# An antibody Fv against a Carnobacterium helix-turn-helix regulator

The target is a helix-turn-helix transcriptional regulator from Carnobacterium, or possibly one domain of it: MIESFAEKVERRLSDKGMTNYFLAKKLGISPSYLSEILNGKKLAIEQRVKIAEYLEFKLEIADVRKPLNVKGKEVAR

The starting binder is an antibody Fv: VH: EVQLVESGGGLVQPGGSLRLSCVASGFTFSDYGMNWVRQAPGKGLEWLSYISDDGSSIYYADSVKGRFTISRDNAKNSMYLQMNSLRAEDTAVYYCVRALGGFGSSYIYPFLKSWGQGTLVTVSS VL: DIVMTQSPLSLPVTPGEPASISCRSSQSLLELFFNLLDWYLQKPGQSPQLLIYLASIRASGVPDRFSGSGSGTDFTLKISRVEAEDVGVYYCMQGKLPRTFGQGTRLEIK

Backbone model:
Amino acid sequence: MIESFAEKVERRLSDKGMTNYFLAKKLGISPSYLSEILNGKKLAIEQRVKIAEYLEFKLEIADVRKPLNVKGKEVAR
Amino acid sequence: EVQLVESGGGLVQPGGSLRLSCVASGFTFSDYGMNWVRQAPGKGLEWLSYISDDGSSIYYADSVKGRFTISRDNAKNSMYLQMNSLRAEDTAVYYCVRALGGFGSSYIYPFLKSWGQGTLVTVSS
Amino acid sequence: DIVMTQSPLSLPVTPGEPASISCRSSQSLLELFFNLLDWYLQKPGQSPQLLIYLASIRASGVPDRFSGSGSGTDFTLKISRVEAEDVGVYYCMQGKLPRTFGQGTRLEIK
Repeated sequence: MIESFAEKVERRLSDKGMTNYFLAKKLGISPSYLSEILNGKKLAIEQRVKIAEYLEFKLEIADVRKPLNVKGKEVAR
Repeated sequence: EVQLVESGGGLVQPGGSLRLSCVASGFTFSDYGMNWVRQAPGKGLEWLSYISDDGSSIYYADSVKGRFTISRDNAKNSMYLQMNSLRAEDTAVYYCVRALGGFGSSYIYPFLKSWGQGTLVTVSS
Repeated sequence: DIVMTQSPLSLPVTPGEPASISCRSSQSLLELFFNLLDWYLQKPGQSPQLLIYLASIRASGVPDRFSGSGSGTDFTLKISRVEAEDVGVYYCMQGKLPRTFGQGTRLEIK
């Protein structure tokens, strides 16, 4: 099973004893904006890079790339 | 929390061999790519080698290719640098450096975040 | 290999004043969405530490008086107000393989 960006973040926050709210404060962004990043409403590539650097986890290309949206066939699934 | 401790440096004659070790703690070692970087006395930094998290991708600077071998043992949280055919110009402090992520997996660039204290290698007759 | 050229190589600065360090690469460092250019500081007697990655992103814990800019082949590190703790040698590094560092810029208080 491939761990999503959000799942990596949630796992690392749990390991470090931090909340989403605390992470948002450390990044200098609102908690609602962080929520949009984590649920996929915002790609926010630079923020994802900062999150991975702060939480010290492996950032993969899939974590910062939109799914392929070519006719909805290879990505929508 | 993150700690990288290099060892194995010392005095060696030209043409000799030496093996450096780096022991990691405070993170899941097997999730991260690792690098060796050196600095000759009074000189700048020189990147030497990279090994991916699972060891499947390995890369060397031209200055050490064929003479140095990077390896890792994830069960021991350790990385190694085998240095053969040593030359006077290999005299340097050698740093173990953790990168976030690894090469060979189409990664976002793994920058060099955590550095050890360094171990000195002196190549002199 | 990609050659990284820093200027100046020596930078005496009066405390409280700005400083600027240039880094040029022999090839474009743009890969996908990112300029693969980092800045490191080595303070006297210490191991290097990451300051800026991907040309413009401050590493966690780095004061906001440090900023990075540039794209392609030309990059700049700026310190808005130099403090005594900023003394050391600054290196740019390009992140393509094989990785290469600039020669370093020694920042000193005058």

The site is a helix carrying target I45, V49 and E53, and the stretch that follows, from E56 to V64. The light chain lies mostly against the helix, while the heavy chain meets E53 and the residues beyond it. Numbering is sequential along each chain, with no antibody scheme applied.

All structures and binding effects here are computed rather than measured, and they may be mistaken. Each variant is compared with the working design, the best one so far.

## CDR-H3 and the neighbouring light-chain contacts

We begin with heavy-chain Y107->D, in CDR-H3, where the tyrosine rests against target K58. The edit is predicted to be about neutral for binding, so the working design stays. The aspartate lies against target I61 and forms no salt bridge with K58, which suggests that neither the ring nor an acid matters much here.

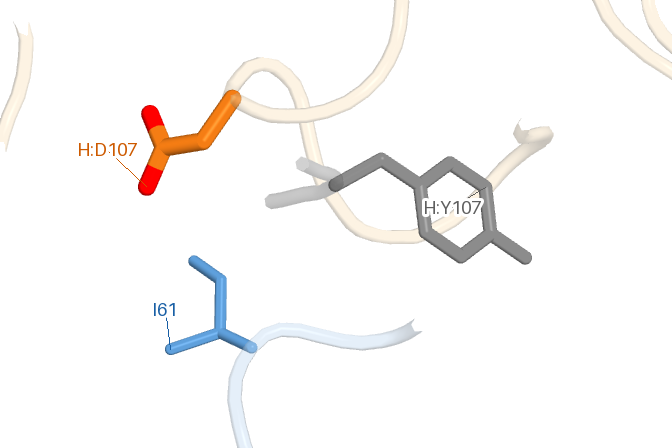
Heavy-chain Y107->D beside target I61, with the old side chain gray, the new one orange and target residues blue. Only one of the repeated predictions is pictured each time, with dashes for its possible hydrogen bonds; a bond that most other predictions lack is treated as absent in the text.

Next come heavy-chain Y107->A/I108->V and light-chain S60->D. Besides the Y107 contact, I108 sits on target L59, I61 and V64, and S60, in CDR-L2, hydrogen-bonds to target E53. The prediction is a worse binder, and the variant is dropped. It cannot be placed reliably on the target. An aspartate facing E53 could be repelled, but that edit is not tested alone.

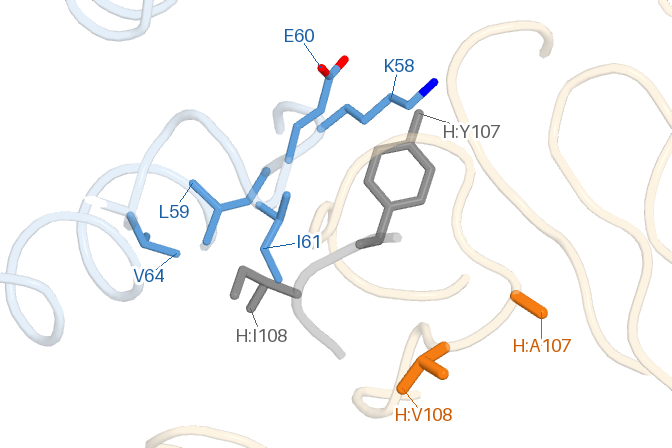
Heavy-chain I108->V/Y107->A near target K58, L59, I61 and V64.

Heavy-chain F111->L is combined with light-chain F33->G/Y53->W. F111 has no stable target contact; F33, in CDR-L1, touches target I45; and Y53, a framework residue, covers target V49 and E53. Predicted affinity falls sharply, and no dependable binding mode emerges. Glycine removes a hydrophobic contact and tryptophan may crowd the helix, though any of the edits could be responsible.

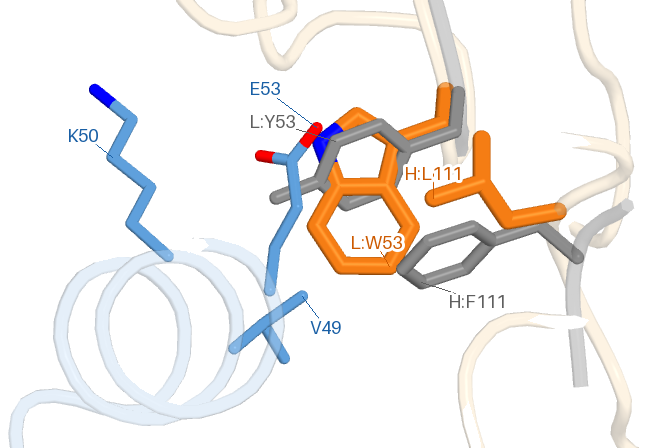
Light-chain Y53->W and heavy-chain F111->L, with target V49, K50 and E53.

In heavy-chain S106->Y/Y107->A, the serine only grazes target I61 and the tyrosine is again the one on K58. This variant comes out roughly at parity in predicted affinity and is not kept. Neither new side chain holds a contact with the target, a further sign that the ring at 107 is dispensable in this design.

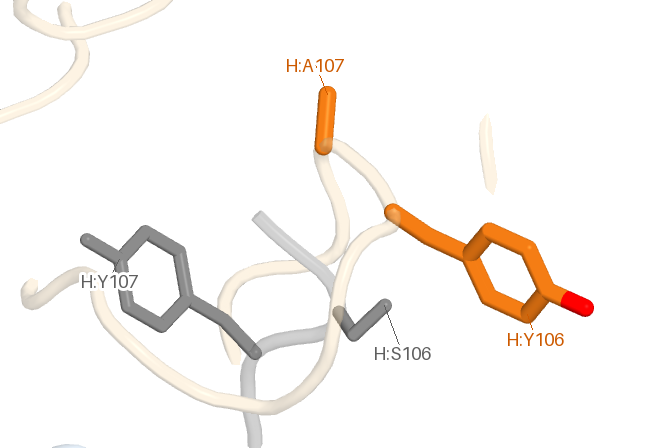
Heavy-chain Y107->A/S106->Y, with no target residue close enough to be drawn.

## Around target I45, V49 and E53

Light-chain F34->R/I57->P changes the phenylalanine lying on target I45 and V49, and the CDR-L2 isoleucine spanning target E46, V49 and K50. The pair is predicted to be strongly detrimental to binding, and the complex becomes too uncertain to read contacts from. A charge on a hydrophobic patch is probably costly, and proline may also distort CDR-L2.

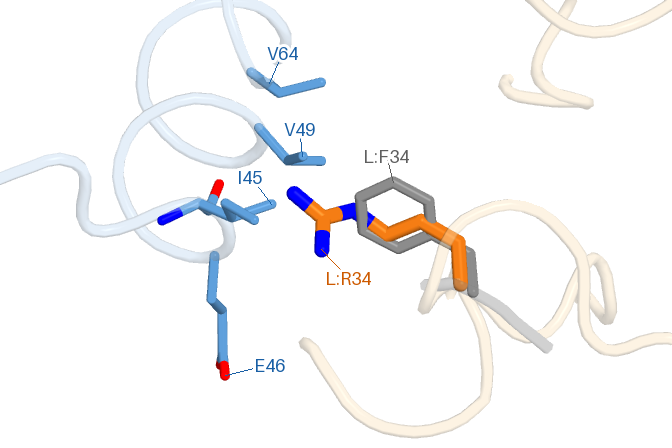
Light-chain F34->R near target I45, E46, V49 and V64.

Light-chain F34->P alters that same contact with I45 and V49 on its own. The model expects a much worse binder and finds no convincing placement. Here one edit is enough. Both replacements at 34 remove the aromatic ring, so its cover of the hydrophobic patch probably matters, although proline could also bend the loop.

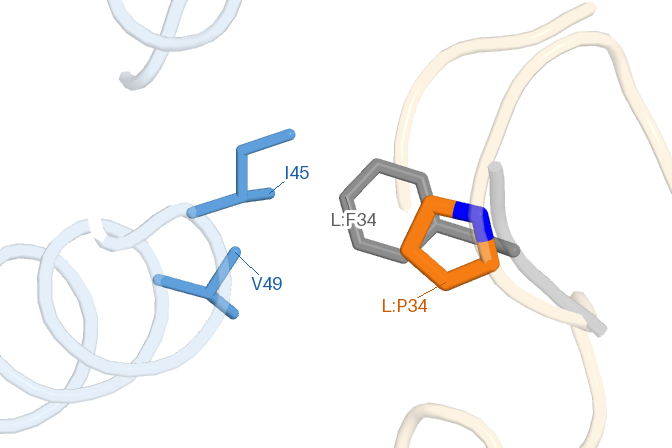
Light-chain F34->P next to target I45 and V49.

Heavy-chain G101->T comes with light-chain Y53->T. The CDR-H3 glycine makes no lasting contact, while the tyrosine lies across target V49 and E53. Predicted affinity goes down, and the binding geometry is unresolved. Threonine may be too short to stand in for the ring, or CDR-H3 may need its flexible glycine.

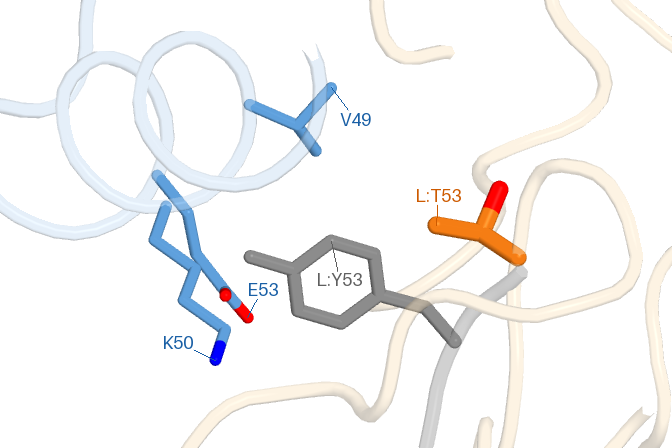
Light-chain Y53->T with target V49, K50 and E53.

Heavy-chain L100->R/F111->R is paired with light-chain F33->V. L100 leans on target E53, F111 has no regular partner, and F33 meets target I45. The result is a large loss of predicted affinity, with no trustworthy complex. Arginine might seem suited to this acidic area, but these substitutions may disrupt the hydrophobic packing that shapes CDR-H3.

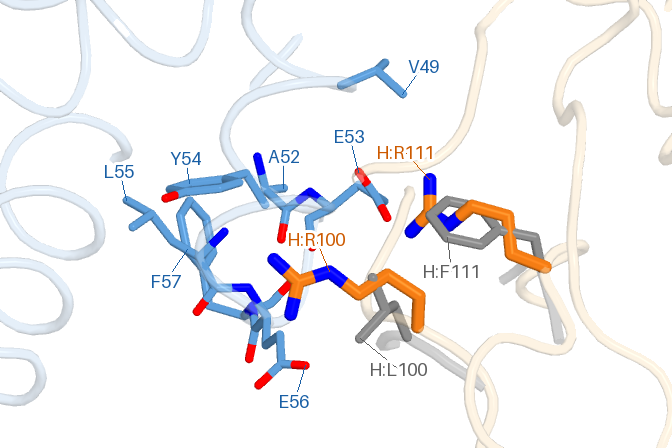
Heavy-chain L100->R/F111->R near target V49, E53, Y54 and E56.

Then come heavy-chain R98->G/Y107->S and light-chain F33->L. R98 forms a salt bridge with target E56, Y107 touches K58, and F33 touches I45. Together the edits are predicted to harm binding badly, and the Fv finds no clear position, so the starting sequence is still the working design. Since 107 has tolerated other changes, the missing arginine or the altered F33 is the likelier cause.

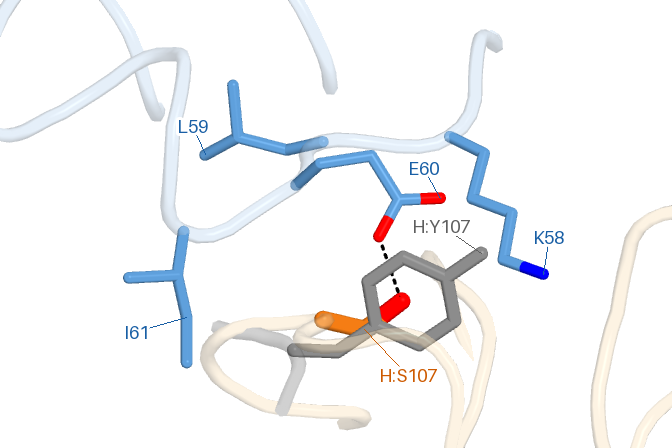
Heavy-chain Y107->S beside target K58, L59, E60 and I61.

## CDR-L2 and CDR-H1 at the rim

Light-chain S60->Y replaces the serine that hydrogen-bonds to target E53, including through the backbone. This is predicted to be a better binder, and it becomes the working design. The backbone bond survives, and the ring reaches target K26 and Y54. Light-chain Y53 gains a hydrogen bond to E53, while heavy-chain K113 loses its bond to that residue's backbone. The gain probably comes from covering surface that serine cannot reach.

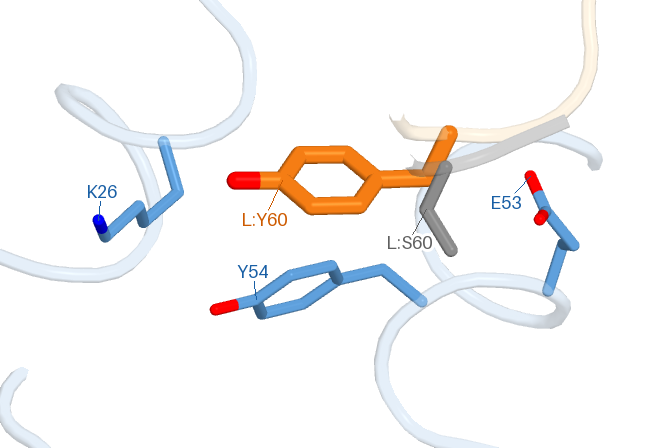
Light-chain S60->Y with target K26, E53 and Y54.

Heavy-chain D31->E/Y32->F is in CDR-H1, where D31 has a backbone hydrogen bond with target K58 and Y32 bonds to the backbone of target E56. Predicted affinity goes up, and both edits are carried forward. E31 just reaches target R12, F32 lies against E56, and heavy-chain I108 slips off I61. The longer acid may benefit from the nearby arginine, but these contacts do not clearly explain the gain.

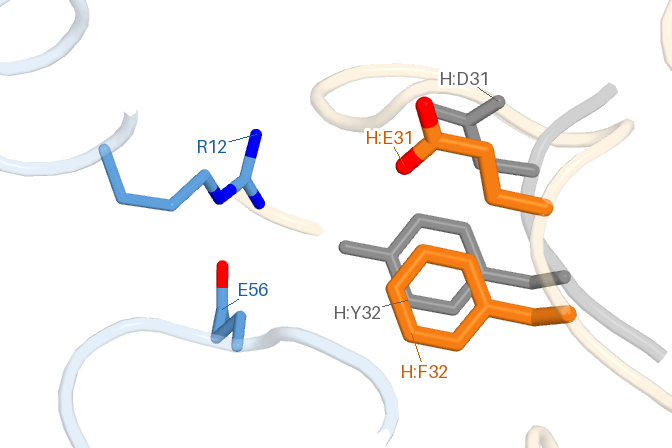
Heavy-chain Y32->F/D31->E with target R12 and E56.

## Along the target from V49 to I61

Heavy-chain S106->R/I108->V/K113->Y returns to CDR-H3. S106 brushes target I61, I108 by now has no persistent contact, and K113 forms a salt bridge with target E53. This variant shows a large gain in predicted affinity and becomes the working design.

R106 lies along target E60 and forms a salt bridge with it, while its backbone hydrogen-bonds to that of I61. V108 rests on target L59 and pairs with its backbone too. Y113 both covers and hydrogen-bonds to E53, and light-chain Y60 loses touch with K26. The backbone pairing suggests that CDR-H3 now runs alongside the target loop like a short strand, anchored by the charge pair. No edit can take sole credit, and V108 also appeared in an earlier variant that fared worse.

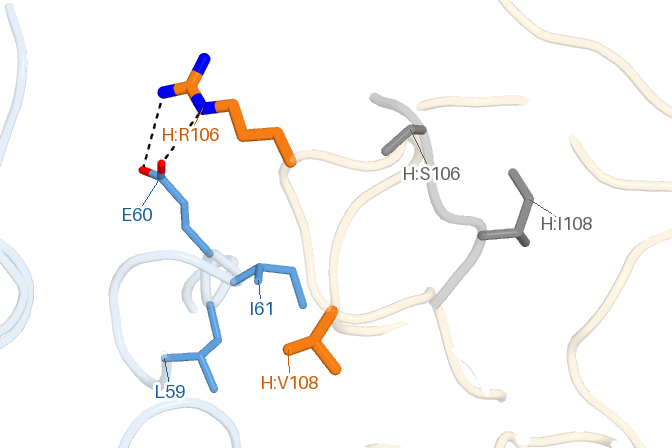
Heavy-chain I108->V/S106->R along target L59, E60 and I61.

Heavy-chain Y109->F is joined by light-chain L54->I. The CDR-H3 tyrosine has no consistent target contact, and the CDR-L2 leucine now only skims target V49. The pair is predicted to be detrimental to binding and is set aside. Both new side chains press on V49, so the contacts do not explain the decline; added hydrophobic contact is no guarantee of a better fit.

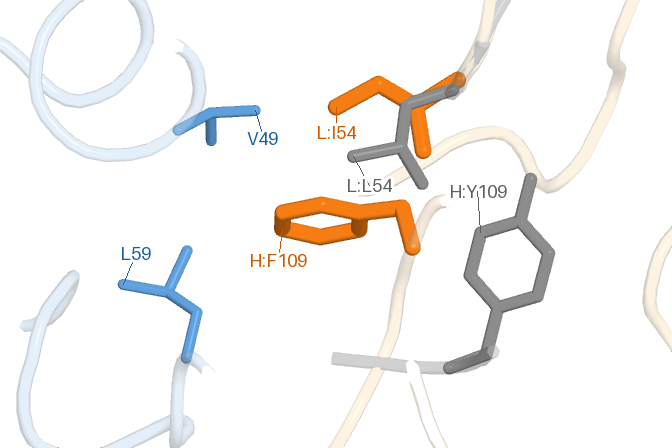
Light-chain L54->I and heavy-chain Y109->F, with target V49 and L59.

In heavy-chain L100->E/R106->N, the leucine sits against target E53 and E56, and the arginine holds E60 and the I61 backbone. The prediction is a far worse binder, with no well-defined complex. The edits put an acid beside target acids and remove the charge that paired with E60, and either could be costly.

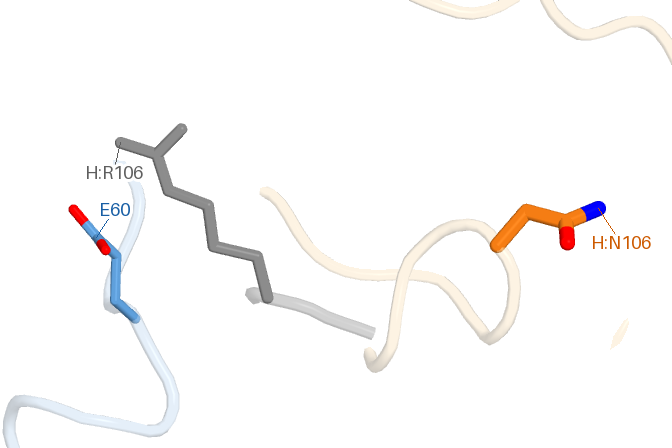
Heavy-chain R106->N near target E60.

Light-chain L54->P/Y60->N changes the leucine at the edge of target V49 and the tyrosine that rests on Y54 and makes a backbone hydrogen bond with E53. Predicted affinity drops steeply, and the working design stands. P54 makes no sustained contact, while N60 keeps the backbone bond and lies on E53 but leaves Y54. That fits the value of a ring at 60, though proline may also deform CDR-L2.

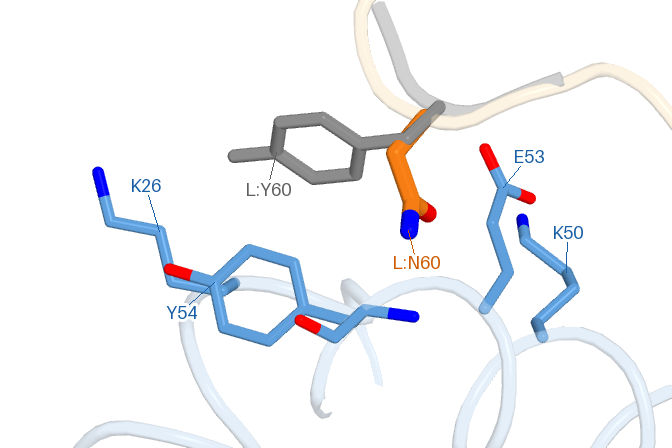
Light-chain Y60->N with target K26, K50, E53 and Y54.

## The complete interface

The best design overall carries heavy-chain D31->E/Y32->F/S106->R/I108->V/K113->Y and light-chain S60->Y: VH: EVQLVESGGGLVQPGGSLRLSCVASGFTFSEFGMNWVRQAPGKGLEWLSYISDDGSSIYYADSVKGRFTISRDNAKNSMYLQMNSLRAEDTAVYYCVRALGGFGSRYVYPFLYSWGQGTLVTVSS VL: DIVMTQSPLSLPVTPGEPASISCRSSQSLLELFFNLLDWYLQKPGQSPQLLIYLASIRAYGVPDRFSGSGSGTDFTLKISRVEAEDVGVYYCMQGKLPRTFGQGTRLEIK

It is predicted to bind far better than the start, and its interface is modelled with confidence. In this complex heavy-chain E31 forms a salt bridge with target R12, light-chain F33 rests on V64, and light-chain F34 extends across I45, V49, I61 and V64.

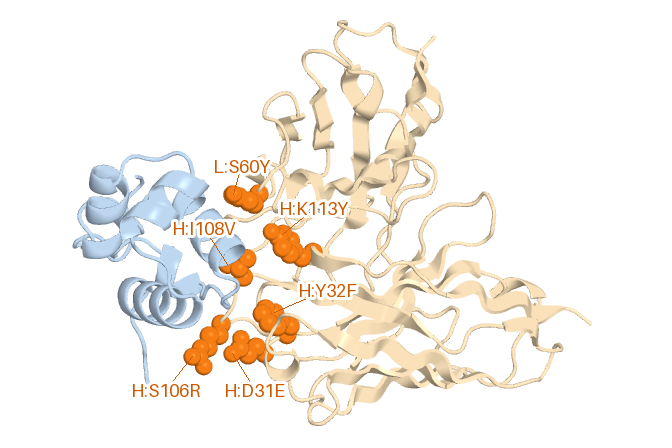
The whole final complex, with the target pale blue, the binder pale orange and the side chains that differ from the start as orange spheres.

## What this target wants

The predictions favor aromatic cover of the target's hydrophobic patch, most clearly by light-chain F34, with L32, F33, Y53 and I57 around it. They also favor a tyrosine at light-chain 60, reaching target Y54. Target E53 suits partners that both pack and hydrogen-bond, such as light-chain Y53 and heavy-chain Y113.

On the heavy chain, the favored design has R98 and R106 facing target E56 and E60, and E31 and D53 facing target R12 and K58. Leucine at 100 and phenylalanine at 32 supply packing, and the backbone at 106 and 108 pairs with target I61 and L59. Position 107 looks permissive, at least in the starting design.

The predictions argue against removing the F34 ring. More tentatively, because these edits came in combinations, they disfavor prolines in CDR-L2, charges at heavy-chain 100 or 111, acids facing target E53, replacing light-chain F33 or Y53, and giving up either arginine that meets a target glutamate.